# A nanobody against molybdopterin synthase catalytic subunit

Target, molybdopterin synthase catalytic subunit from Planctomycetota: MSAAFSPVLLHEGPLPNDGPAFATGCGAVLTFEGVVRPSEPDGEAVRPLAALRYEAYEPMTTRELDRLRAACAAEFGATLAVEHSVGVVPVGACSFRLRVATPHRAAALACCGAFVDRMKRDVPLWKVPVWA

Starting nanobody, numbered sequentially rather than by an antibody scheme: QVQLQESGGGLVQPGSSLRLSCAASGFTGTILSEHWVRQAPGKGPEWVSSINLKDGSTNYATSVKGRFSISRDNPSKTLYLQMNSLRPEDSAVYYCAATVEYEYDGDDYVLDYRGQGTQVTVSS

The predicted pose of the binder on its target:
């Protein structure tokens, strides 16, 4: 018996290694993970991080993530599952997981790129550096 | 040093207008969009409005649409929020924010910056 599928999940802190079940019957399944980098820009220089703090603006954050998921699903003929952290995520930990299922790999790759680019621009889920 | 500095808040009566300003300085990356967010005591933060700097498009929360207007003077890098027909429920600290893209050593970075805020109080 498969676990209940939730297409958008927010987690406090780092994402767990396992996400919800994602069974699709598709020929291509792509997983993309965003991991907190050891440094981020601060003006003219790059500074070491201890963590990123992710700030959500609910209910808008979840609604906009789901709108983007649905739009990409329709555009690329894809099934998507989106997980994102809120709160503090230390360097090296996973803060974002996107899974994309399509019949063939080209659509999955295109969908992943489009989703990530649009999420960064359009979804109110802000990251605030916690400097080392 | 990257800075966002809000100003223009105050204590006003219901139905009044205020214009908030936000001066941006020290950014070496490309500002993709700018935003106003507010937070009332005991509540979570609320997105108010955004402006996309690529195409100039604007968006508003339902609670302020038709009453608030976001604009930007690009030469001075100053963001504005014109607030008309103010209500007691608009009372909050108002923050400006910027979503900025950097390219460093072949990598792309996107960071969000938020100012220290300016207090708006609407009270009879």

Every structure and every change in binding here is computed, not measured.

## CDR1 and CDR3 around target Lys120 to Lys127

Problem: Step 1 makes the binder swaps Ser33Asp/Tyr102Trp/Val110Leu/Tyr113Trp. Ser33 grazes target Arg121, Tyr102 grazes target Gly43, and Tyr113 has no steady partner. Val110 rests against target Lys120, and its backbone hydrogen-bonds to target Lys127. How well does this variant bind?

Solution: Less well than the start, by prediction. It cannot be placed reliably on the target, so no single swap takes the blame. The start remains the running best.

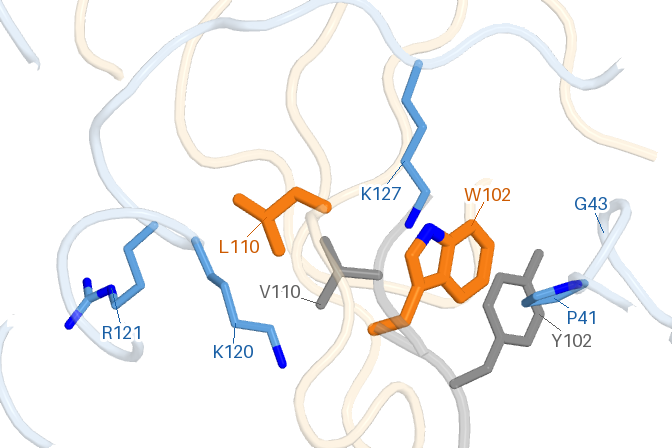
Val110Leu and Tyr102Trp near target Gly43, Lys120 and Lys127, with old side chains gray, new ones orange and target residues blue. These views use one predicted model apiece and draw its polar contacts as dashes; only those that persist from model to model count as bonds in the text.

Problem: Step 2 tries Gly26Ala/Leu32Val/Val110Leu/Asp112Arg. Gly26 has no steady contact, and Leu32 leans on target Arg121. Asp112 lies against target Trp126 and hydrogen-bonds to the target's Lys127 backbone. Does this variant outperform the running best?

Solution: No, it is predicted to underperform, with no dependable binding mode. Arginine may be unwelcome near the target's lysines, but that swap is not isolated.

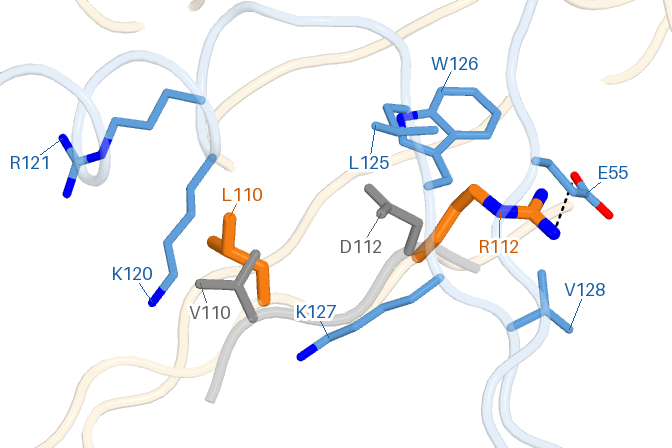
Asp112Arg and Val110Leu near target Lys120, Trp126 and Lys127.

Problem: Step 3, Val110Thr/Asp112His, replaces the binder pair touching target Lys120, Trp126 and Lys127. How does it alter recognition?

Solution: Predicted recognition is about the same, so the start stays. Thr110 keeps the backbone bond but loses the packing against target Lys120. His112 contacts target Trp126 and hydrogen-bonds to target Lys127, suggesting that this position needs no negative charge.

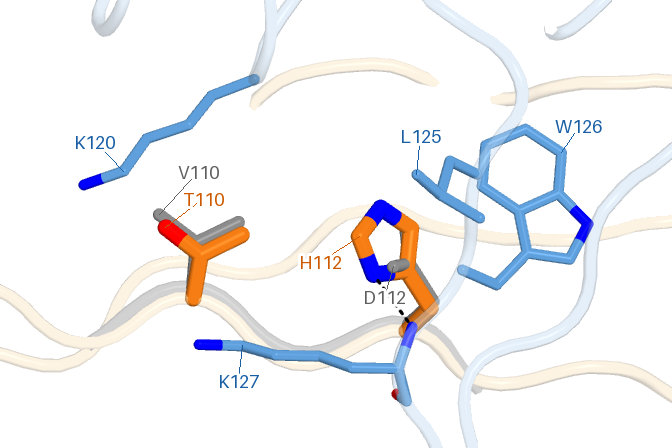
Asp112His and Val110Thr beside target Lys120, Trp126 and Lys127.

Problem: Step 4 takes Val110Thr alone, putting a hydroxyl where valine meets target Lys120. Is it worth it?

Solution: Not for binding, as little change is expected. Thr110 only brushes target Lys120 and Lys127, and binder Thr28 leaves target Glu44. Valine's hydrophobic contact seems dispensable.

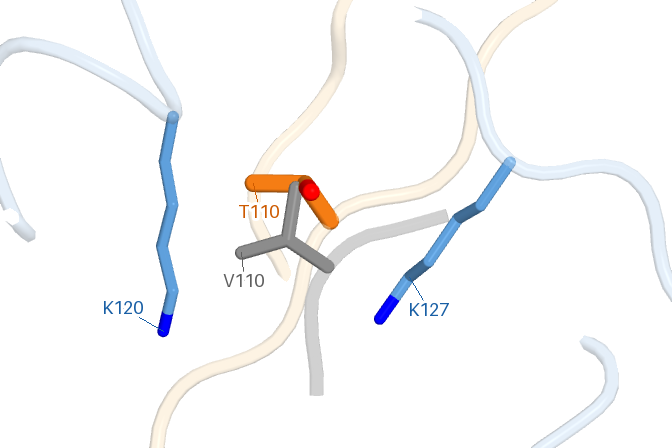
Val110Thr with target Lys120 and Lys127.

## CDR3 beside target Arg37 and Pro41

Problem: Step 5 is Asp108Ser/Leu111Lys. Asp108 lightly touches target Arg37, while Leu111 sits against target Pro41. How well does the binder bind afterwards?

Solution: Probably less well, and the prediction settles on no clear pose. Removing an acid and adding a base near target Arg37 and Lys127 could be electrostatically unfavorable.

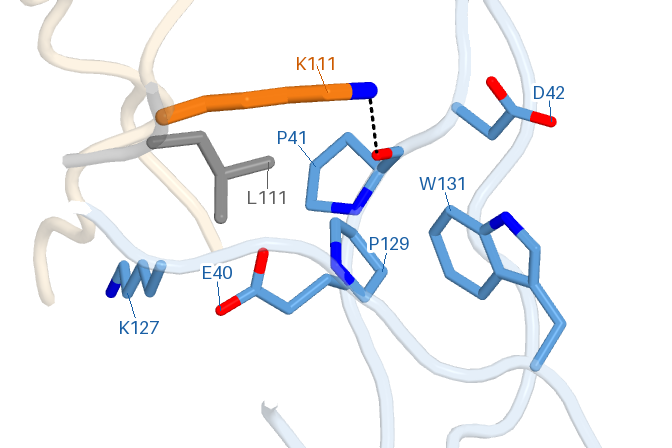
Leu111Lys near target Pro41, Lys127 and Pro129.

Problem: Step 6, Leu111Gln, replaces only the leucine on target Pro41. Does it outperform the running best?

Solution: No, the two are predicted to perform alike, and the start stays. Gln111 skims target Pro41, Lys127 and Pro129. Binder Glu101 gains a salt bridge to target Arg121, perhaps offsetting packing lost at target Arg37 and Glu44.

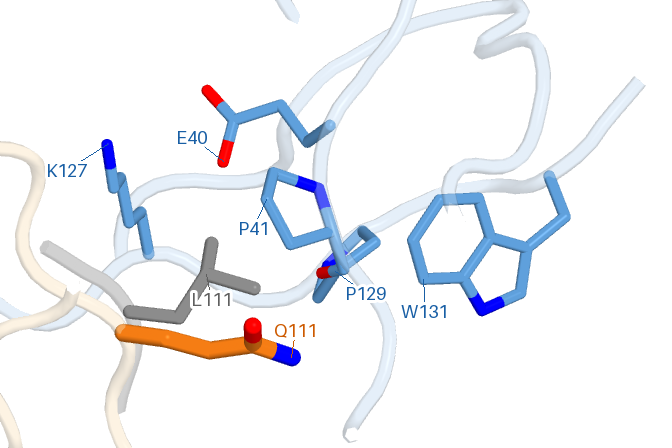
Leu111Gln among target Pro41, Lys127 and Pro129.

Problem: Step 7 combines Asp107Phe/Val110Thr/Leu111Thr/Asp112Gln. Asp107 just reaches target Arg37, and the others contact target Pro41, Lys120, Trp126 and Lys127. How does recognition change?

Solution: Predicted recognition improves, and this becomes the running best. Phe107 lies against target Arg37, Thr111 grazes target Lys127, and Thr110 and Gln112 preserve the hydrogen bonds to that lysine. Binder Ser33 and Asn52 engage target Arg121, although contacts with target Glu44 and Glu55 disappear. An aromatic ring suits arginine's flat, charged group, but the gain belongs to the swaps together.

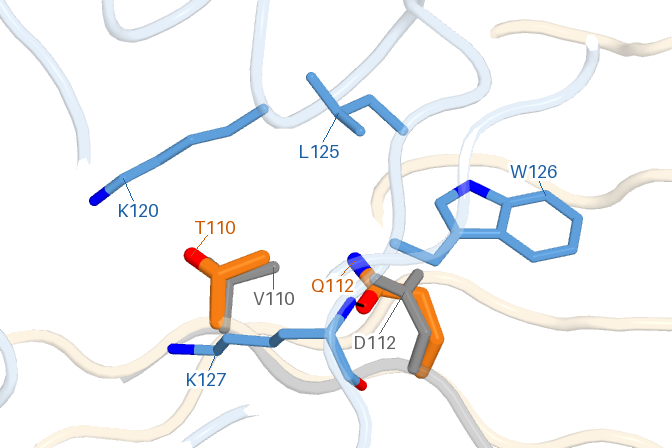
Asp112Gln and Val110Thr beside target Lys120, Trp126 and Lys127.

## The target's Trp126 patch and the middle of CDR3

Problem: Step 8 brings His35Val/Thr99Trp/Phe107Gln/Gln112Tyr. His35 and Gln112 press against target Trp126, Thr99 grazes it and target Lys120, and Phe107 meets target Arg37. Are these swaps worth making?

Solution: Probably not, since binding is predicted to fall sharply. No credible pose emerges. Bulky rings might crowd target Trp126, though the individual effects cannot be separated.

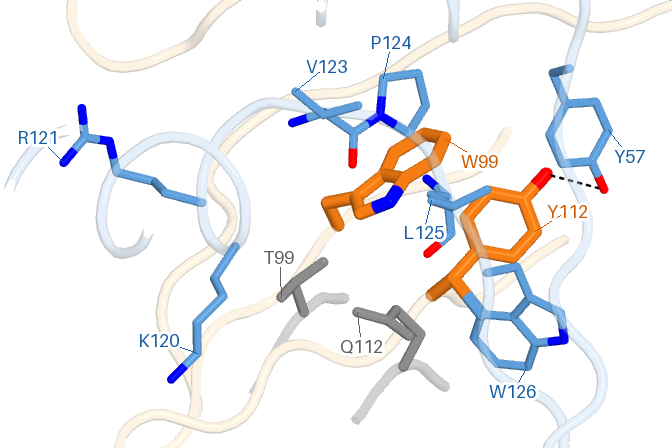
Gln112Tyr and Thr99Trp around target Tyr57, Lys120 and Trp126.

Problem: Step 9 is Tyr104Val/Gln112His. Tyr104 contacts target Pro41 and Val46 and hydrogen-bonds to the target's Gly43 backbone. Gln112 touches target Trp126 and bonds to the target's Lys127 backbone. How well does this variant bind?

Solution: Better than before, by prediction, and both swaps carry forward. Val104 retains target Val46, His112 retains target Trp126, and binder Tyr102 settles against target Pro41. Both old hydrogen bonds go, so they appear dispensable, but the contacts do not reveal which swap helps.

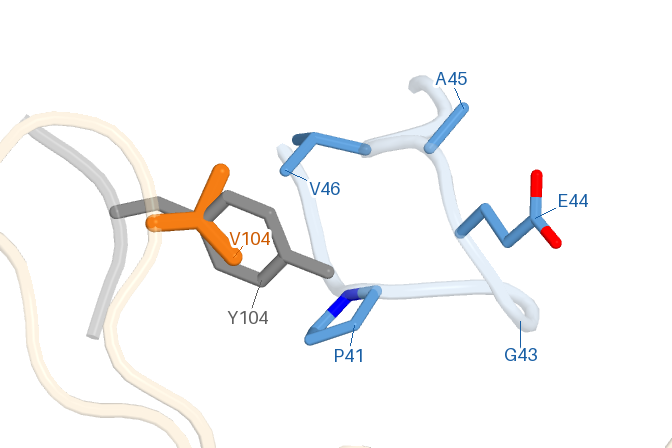
Tyr104Val near target Pro41, Gly43 and Val46.

Problem: Step 10, Thr99Ile, changes a residue in faint contact with target Lys120 and Trp126. Does it outperform the running best?

Solution: No, it is predicted to underperform by a wide margin. Ile99 presses on target Trp126, while binder Val37 loses its contact with that ring. The small, neutral, polar threonine may let its neighbors fit around the tryptophan.

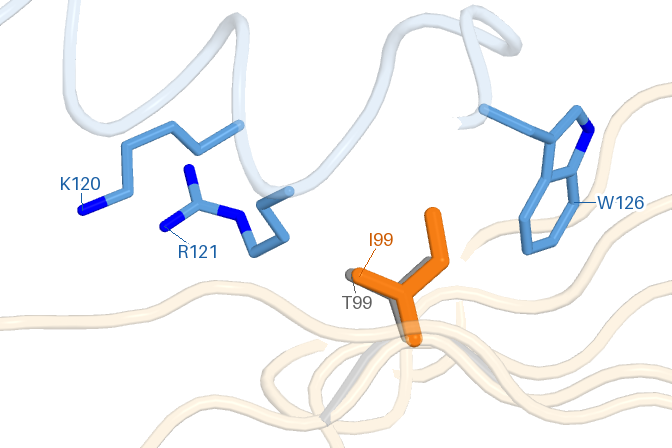
Thr99Ile beside target Lys120, Arg121 and Trp126.

Problem: Step 11, Asp108Glu, lengthens a residue whose backbone hydrogen-bonds to target Arg37. How does this alter recognition?

Solution: Modelled recognition improves, and Glu108 joins the running best. The backbone bond persists, while binder Tyr102 leaves target Pro41. A longer acid might better complement nearby positive charge, but no new contact explains the gain.

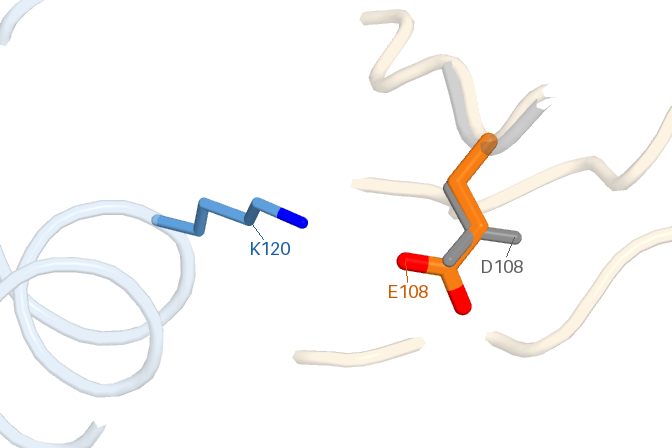
Asp108Glu with target Lys120.

Problem: Step 12 pairs Thr99Asp/His112Phe. Thr99 skims target Lys120 and Trp126, and His112 now rests against target Trp126 and Lys127. Is the pair worth it?

Solution: Probably not. A large loss of binding is predicted, with no trustworthy pose. Burying a charge beside tryptophan could be costly, as could losing histidine's polar ring.

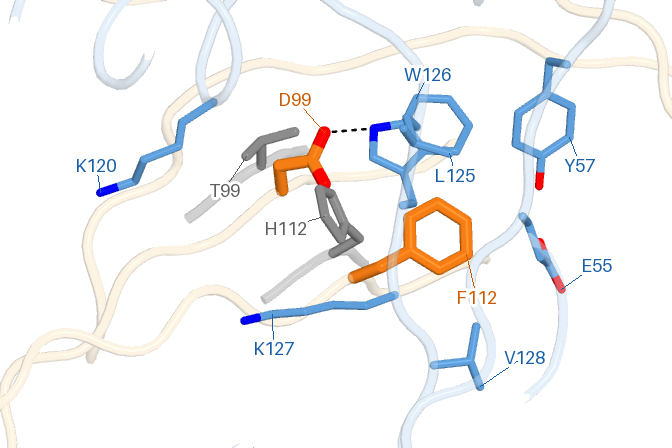
His112Phe and Thr99Asp near target Lys120, Trp126 and Lys127.

## CDR2 and CDR3 at target Arg121, Pro41 and Lys120

Problem: Step 13, Lys54Asp, reverses the charge of a CDR2 residue lying against target Arg121. How well does the binder bind now?

Solution: The prediction is less well than the running best. Asp54 forms a salt bridge with that arginine, but binder Leu32 loses its packing and backbone bond there, and binder Asn52 loses its bond to target Asp122. Those losses probably outweigh the new charge pair.

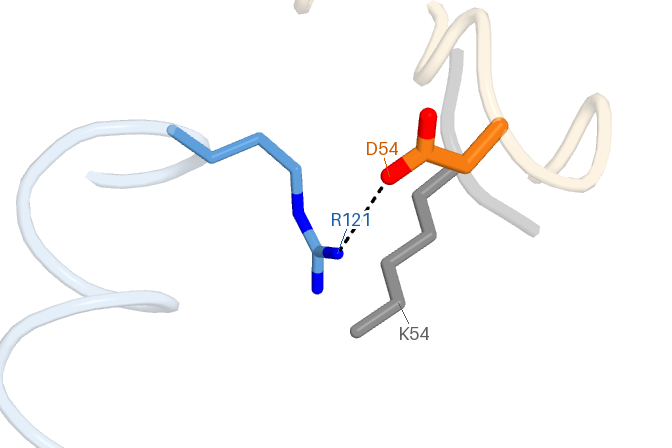
Lys54Asp beside target Arg121.

Problem: Step 14 is Glu103Asp/Thr111His. Glu103 has no lasting contact, and Thr111 only brushes target Pro41. Does this variant outperform the running best?

Solution: No, its predicted binding is far worse. Asp103 remains unengaged, while His111 rests on target Pro41 and bonds to its backbone. Binder His112 gains a bond to target Lys127, and binder Lys54 comes near the like charge of target Arg121. Repulsion may contribute, but the contacts hardly explain so large a drop.

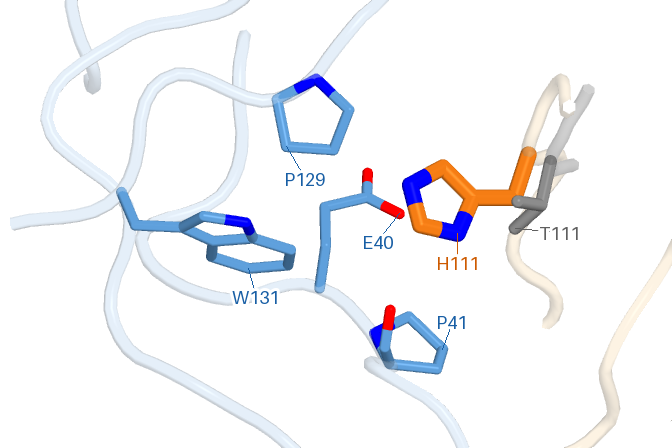
Thr111His among target Glu40, Pro41, Pro129 and Trp131.

Problem: Step 15, Glu101Ile, replaces a CDR3 acid that forms a salt bridge with target Lys120. How does recognition change?

Solution: Predicted recognition worsens, so Glu101 stays. Ile101 finds no steady partner, and binder Leu32, Asn52 and Lys54 lose contacts at target Arg121 and Asp122. The salt bridge may help hold these neighboring loops against the target's helix.

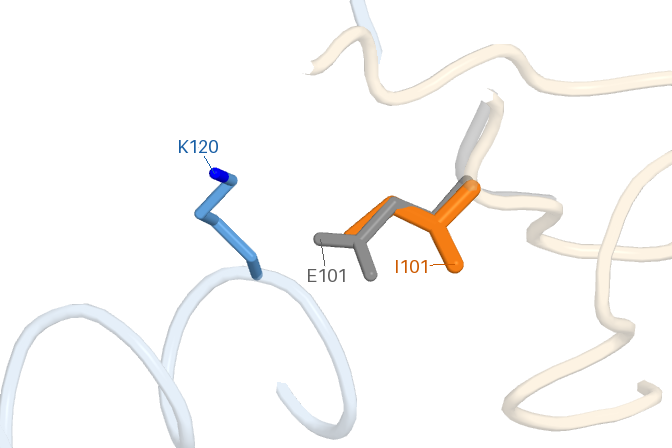
Glu101Ile with target Lys120.

## The whole interface

The overall best comes from step 11 and carries Tyr104Val/Asp107Phe/Asp108Glu/Val110Thr/Leu111Thr/Asp112His. It is predicted to bind far better than the start, with moderate confidence in the modelled interface.

Final sequence: QVQLQESGGGLVQPGSSLRLSCAASGFTGTILSEHWVRQAPGKGPEWVSSINLKDGSTNYATSVKGRFSISRDNPSKTLYLQMNSLRPEDSAVYYCAATVEYEVDGFEYTTHYRGQGTQVTVSS

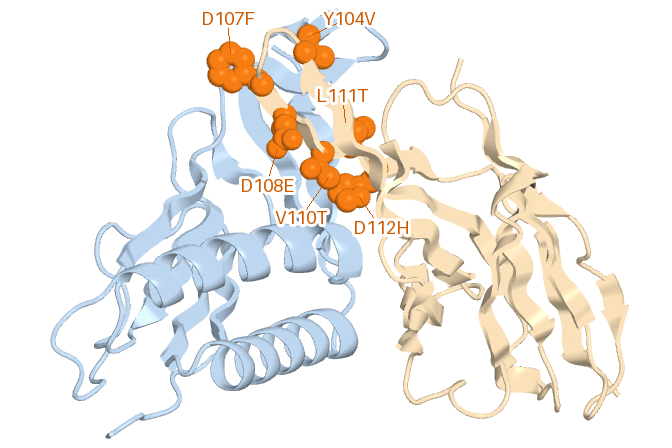
The final complex, with the target pale blue, the binder pale orange and side chains that differ from the start as orange spheres.

The predictions favor a binder that surrounds target Trp126 with His35, Val37, Ala97 and His112, while its hydrophobic Pro45 and Trp47 cover the patch around target Tyr57 and Met60. They also favor an acid at binder position 101 for target Lys120, with binder Leu32, Ser33, Asn52 and Lys54 supplying packing and hydrogen bonds at target Arg121 and Asp122.

In CDR3, the favored combination has a compact Val104 on target Val46, aromatics at 107 and 109 near target Arg37, glutamate at 108, and small polar threonines at 110 and 111. Binder positions 108 and 110 hydrogen-bond through their backbones. Of the retained swaps, only Asp108Glu shows a predicted gain on its own.

The predictions argue against replacing binder Thr99 with a larger or charged residue, making position 101 hydrophobic, or reversing the charge at 54. Less certainly, since they appear only in combinations, they disfavor leucine at 110, lysine or histidine at 111, and arginine, tyrosine or phenylalanine at 112.